Engineer: The target is a DUF2007 domain-containing protein from unclassified Porticoccaceae, or possibly one domain of it: MIEVYRGSDYFEAQLLKGLMEQDGLQVFLHGAALQGGLGEVPALGHLSIAVNDADGDLAGEIIRAYERGDFSLGDD

The starting antibody Fv is: VH: QVQLQQWGAGLLKPSETLSLTCAVYGGSNRAYLVSWIRQPPGKGLEWIGEIAYFGSANYNPSLKSRVTMSVDTSKNQFSLKVSSVTAADTAVYFCARLQLGANQTEVWGKGTTVTVSS VL: QSVLTQPPSASGTPGQRVSISCSGSSSNIGVNGVWWYQQLPGTAPKLLIFNNDKRPSGVPDRFSGSKSGTSASLAISGLRSEDEADYYCAALDFSLDKFVFGTGTKVTVL

How does it sit?

Analyst: Every structure and binding verdict here comes from computation, not experiment. Numbering runs sequentially along each chain. Target Y10 hydrogen-bonds with VH E50 and N58, while target F11, on the same helix, is surrounded by side chains including VH L33, L98 and L100 and VL W35 and F99. Nearby, VL G33 and N51 hydrogen-bond with target loop residue S8.

Engineer: Does VH E50Y with VL N32F strengthen the hold on the target?

Analyst: No, predicted binding gets weaker. VH E50, in CDR-H2, hydrogen-bonds with target Y10, whereas VL N32, in CDR-L1, only grazes target S8 and L47. Losing the carboxylate may matter, but the mutant cannot be placed reliably, so its contacts are unknown.

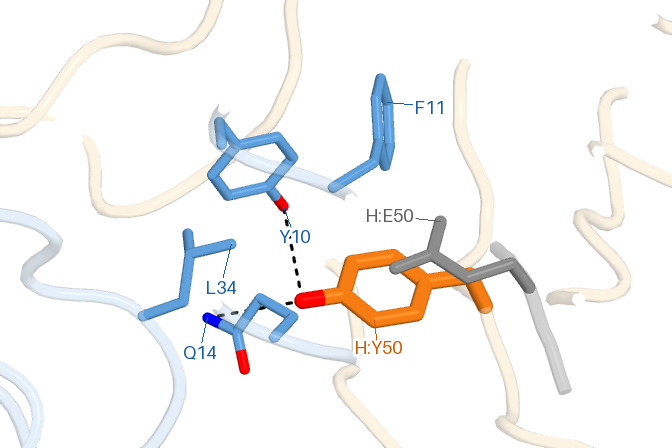
VH E50Y is shown with the old side chain gray, the new one orange, and target Y10, F11, Q14 and L34 blue. Dashes in these pictures mark polar contacts in a single prediction; the text follows the consensus of the predictions, so the two can differ.

Engineer: What do VH A31M and VL D97F do to the strength of the complex?

Analyst: They are predicted to weaken it. VH A31 in CDR-H1 brushes target L15, Y66 and F71, and VL D97 in CDR-L3 has no consistent partner. Both become larger and hydrophobic, but without a dependable mutant structure, contacts do not explain the loss.

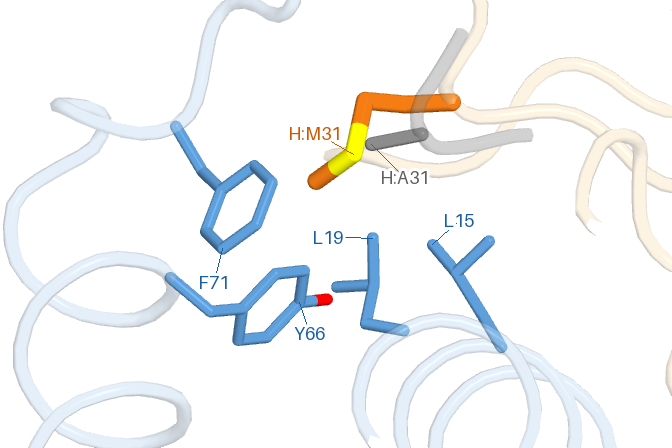
VH A31M is shown with target L15, L19, Y66 and F71.

Engineer: Which way does affinity move with VH L33W and VL G33S?

Analyst: Sharply downward, in the prediction. VH L33 in CDR-H1 rests against target F11 and L15, and VL G33 in CDR-L1 makes a backbone hydrogen bond with target S8. Tryptophan might crowd the helix, though the mutant's placement is uncertain and neither mutation is isolated.

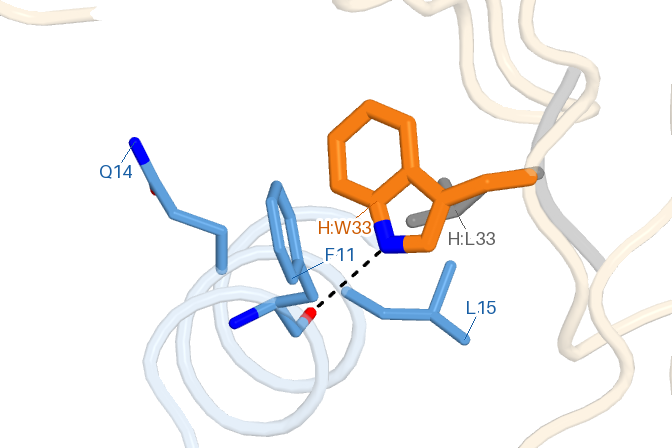
VH L33W is shown with target F11, Q14 and L15.

Engineer: Do VH E50R and VL N51I make this a weaker binder?

Analyst: Yes, a far weaker one, as modelled. Arginine reverses the charge facing target Y10, and isoleucine in CDR-L2 lacks the polar side chain that bonds with target S8. No trustworthy pose emerges, so disrupted hydrogen bonding is only an inference.

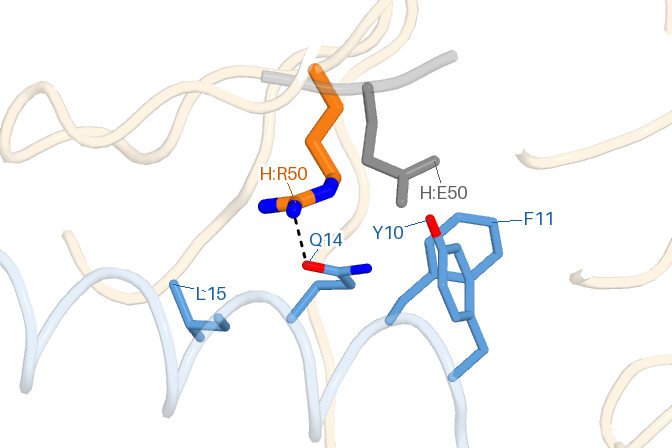
VH E50R is shown with target Y10, F11, Q14 and L15.

Engineer: Can VH L33V with VH N58D be regarded as beneficial?

Analyst: No, the pair is predicted to be highly detrimental. Valine has less reach toward target F11 and L15, and aspartate puts a charge where a neutral CDR-H2 amide meets target Y10 and Q14. Either could hurt, but the new arrangement is unresolved.

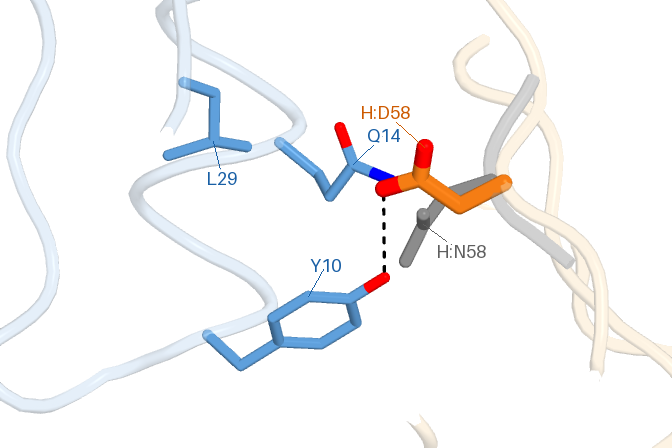
VH N58D is shown with target Y10, Q14 and L29.

Engineer: Should I expect VH L100G and VL G33L to boost binding?

Analyst: No, expect a decline, leaving the starting design as the incumbent. Glycine removes the CDR-H3 side chain lying against target F11, L15 and Y66, while leucine adds bulk beside target S8. Lost hydrophobic packing is plausible, although this mutant also lacks a reliable pose.

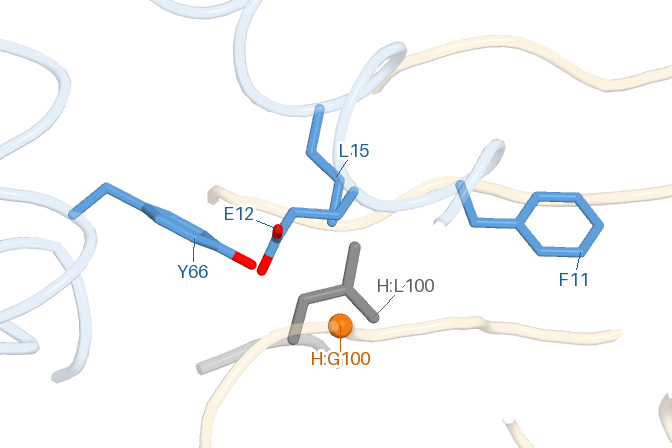
VH L100G is shown with target F11, E12, L15 and Y66.

Engineer: Do VH A52V and VL G33D strengthen the binder's grip?

Analyst: Yes, predicted binding strengthens, and this mutant becomes the incumbent. In CDR-H2, VH V52 reaches target L15 and G18, where alanine has no lasting contact. VL D33 keeps the backbone bond to target S8 and adds another hydrogen bond to it, despite the like charge of target D9 nearby. VL N51 switches its hydrogen bond from target S8 to D9, and VL F94 loses contact with target A32. Either mutation could supply the gain.

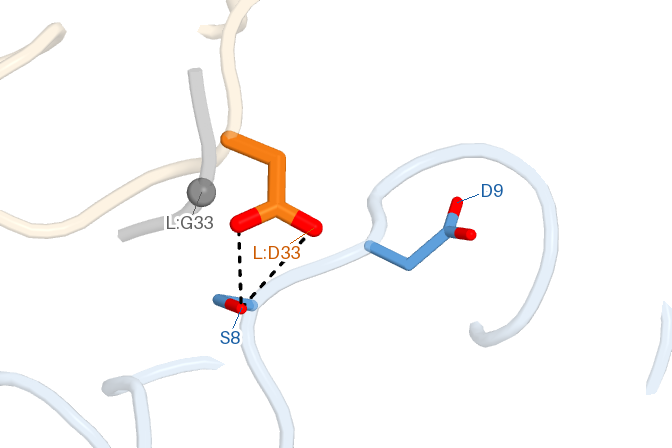
VL G33D is shown with target S8 and D9.

Engineer: What do VH S28V and VL D33Y do to the complex?

Analyst: They weaken it in the prediction. VH position 28, in CDR-H1, keeps its backbone bond to target L73. VL Y33 leans on target S8 and D9 but forfeits the hydrogen bonds to S8, and VL N51 loses its bond to D9. Packing seems a poor substitute for that polar network.

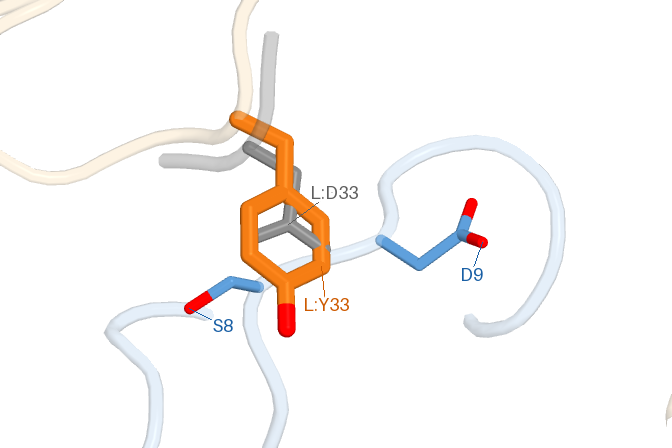
VL D33Y is shown with target S8 and D9.

Engineer: Where does affinity go with VH N29F and VL N51K?

Analyst: Predicted affinity goes down. VH F29 in CDR-H1 turns a glancing contact with target S72 into packing, and VL K51 replaces the hydrogen bond to target D9 with a salt bridge. Both look reasonable, so the contacts leave this loss unexplained.

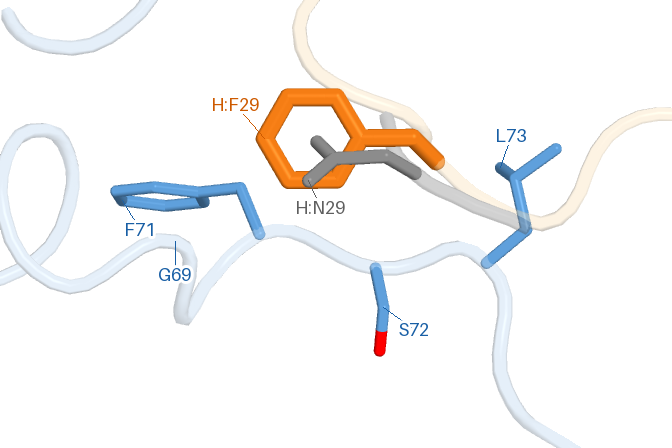
VH N29F is shown with target G69, F71, S72 and L73.

Engineer: Is the binder weaker with VL N32L and VL L92W?

Analyst: It is predicted to be stronger, in fact, and both mutations join the incumbent. VL L32 settles against target S8, H46 and L47, a patch that asparagine only skims. In CDR-L3, VL W92 keeps contact with target Y10 but gives up L47. VL V31 shifts from target H46 to G45, and VL F99 leaves target Y10. Better nonpolar fit may explain the gain, which belongs to the pair.

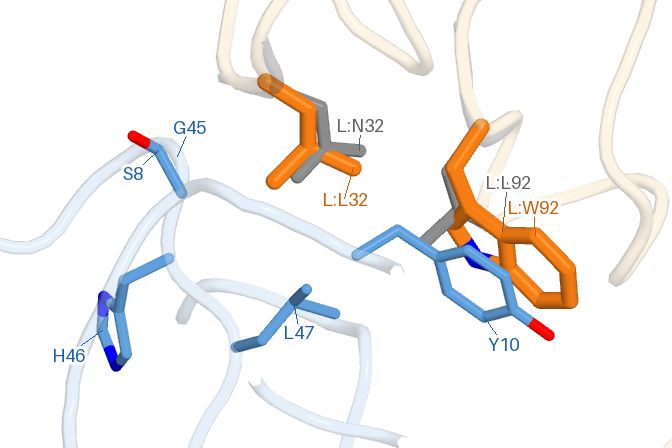
VL N32L and VL L92W are shown with target S8, Y10, G45, H46 and L47.

Engineer: Are VH N29S and VL F94R beneficial for engaging the target?

Analyst: No, they are computed to be inconsequential, so the incumbent stays. VH position 29 remains marginal. In CDR-L3, VL F94 touches target A32 in the incumbent, while arginine extends to target A33 and L34, with a backbone bond to the latter. More contacts need not mean better predicted binding.

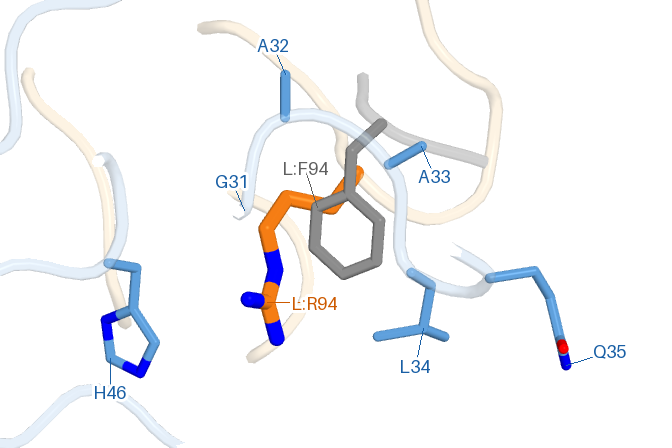
VL F94R is shown with target G31, A32, A33, L34, Q35 and H46.

Engineer: Should I expect a boost from VH G101P and VL W92Y?

Analyst: No, expect no real change, and neither is kept. In CDR-H3, proline trades glycine's backbone hydrogen bond to target Y66 for packing against Y66 and E67. VL Y92 meets target Y10 as tryptophan does, suggesting that either aromatic ring can serve.

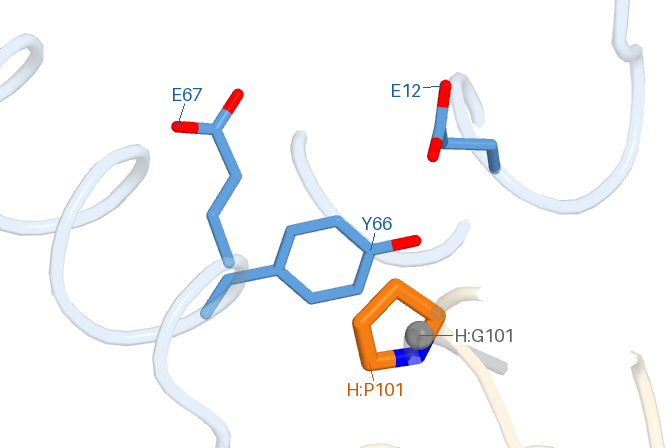
VH G101P is shown with target E12, Y66 and E67.

Engineer: Do VH N29H and VL F94N strengthen the hold?

Analyst: Yes, modelled binding strengthens, making this the incumbent. VH H29, like asparagine, only brushes target F71 and L73. VL N94 retains contact with target A32, adds G31 and hydrogen-bonds to the A32 backbone. A small amide suits exposed backbone and may account for the gain, though the mutations are not separated.

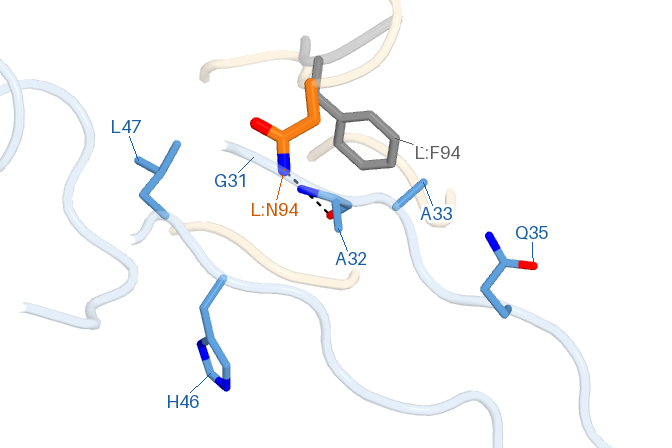
VL F94N is shown with target G31, A32, A33, Q35, H46 and L47.

Engineer: What do VL N52D and VL D97E do to binding strength?

Analyst: Nothing notable is predicted, and the incumbent stands. Neither position, in CDR-L2 and CDR-L3 respectively, holds a steady contact before or after, which probably explains the indifference.

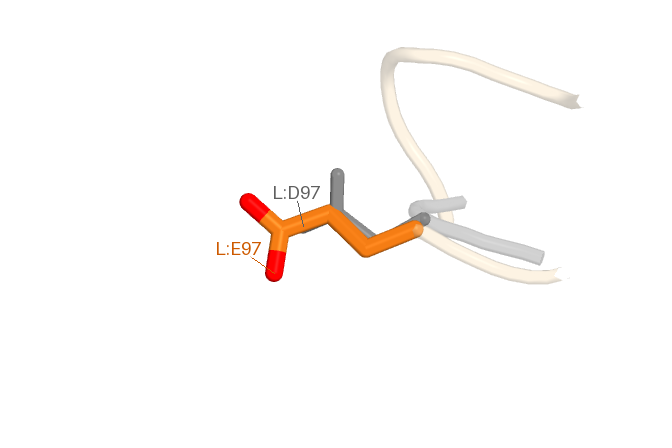
VL D97E is shown with no target residue near enough to draw.

Engineer: Which direction does affinity take with VH A102N and VL S26V?

Analyst: Predicted affinity stays put, so neither carries forward. VH N102 in CDR-H3 just reaches target E67, R68 and G69, where alanine has no regular contact. In CDR-L1, VL V26 preserves serine's packing and backbone bond with target L34, a bond that needs no particular side chain.

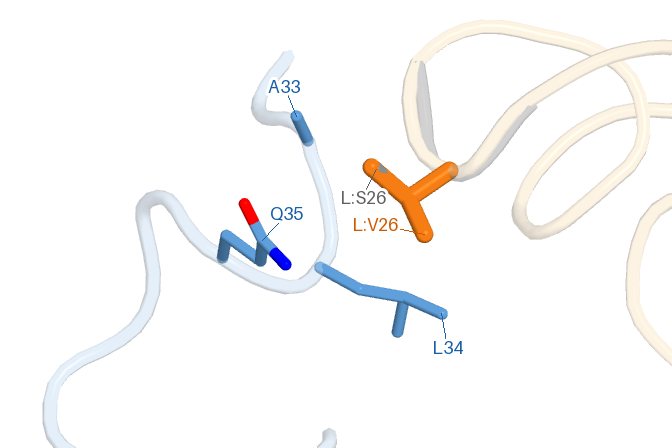
VL S26V is shown with target A33, L34 and Q35.

Engineer: Would VH A31H and VH L98I make it a weaker binder?

Analyst: Not weaker, just about equivalent as computed, so the incumbent remains. VH H31 rests on target F71, as alanine now does, and VH I98 in CDR-H3 preserves leucine's hydrophobic contact with target F11.

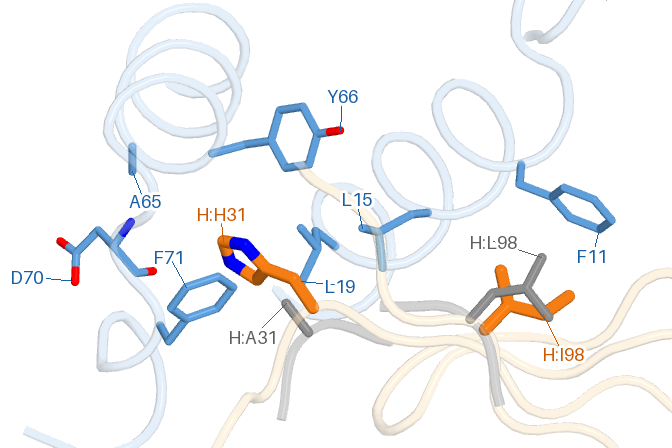
VH A31H and VH L98I are shown with target residues including F11, L15, Y66 and F71.

Engineer: Which design is best overall?

Analyst: The one carrying VH N29H and A52V with VL N32L, G33D, L92W and F94N: VH: QVQLQQWGAGLLKPSETLSLTCAVYGGSHRAYLVSWIRQPPGKGLEWIGEIVYFGSANYNPSLKSRVTMSVDTSKNQFSLKVSSVTAADTAVYFCARLQLGANQTEVWGKGTTVTVSS VL: QSVLTQPPSASGTPGQRVSISCSGSSSNIGVLDVWWYQQLPGTAPKLLIFNNDKRPSGVPDRFSGSKSGTSASLAISGLRSEDEADYYCAAWDNSLDKFVFGTGTKVTVL

It is predicted to bind far better than the start, with moderate confidence in the modelled interface.

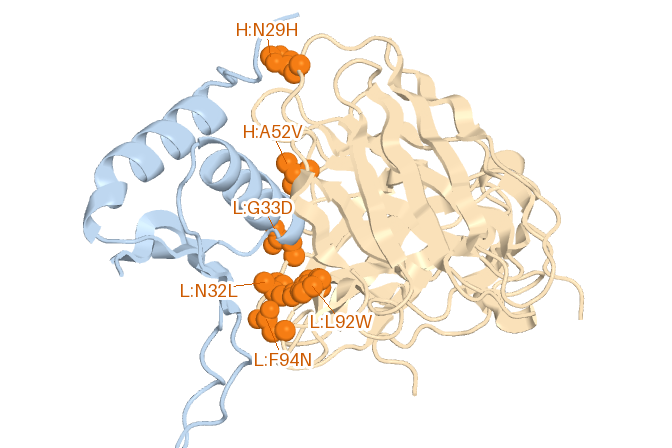
The whole final complex is shown with the target pale blue, the binder pale orange, and side chains that differ from the start as orange spheres.

Engineer: What does this target want from a binder?

Analyst: The predictions favor hydrophobic cover over the target helix bearing F11 and L15, from VH L33, V52, L98 and L100 and VL W35 and F99. At target Y10, they favor hydrogen bonds from VH E50 and N58 and an aromatic ring at VL 92. Around that core, they prefer VL L32 against target L47, and short polar side chains: VL D33 for target S8, VL N51 for target D9, and VL N94 for the target A32 backbone.

Since the mutations come in pairs, preferences at single positions are inferences. With that caution, the predictions argue against bulky replacements for VH E50, resizing VH L33, an acid at VH 58, stripping VH L100 of its side chain, or giving up the hydrogen bonds at target S8 and D9.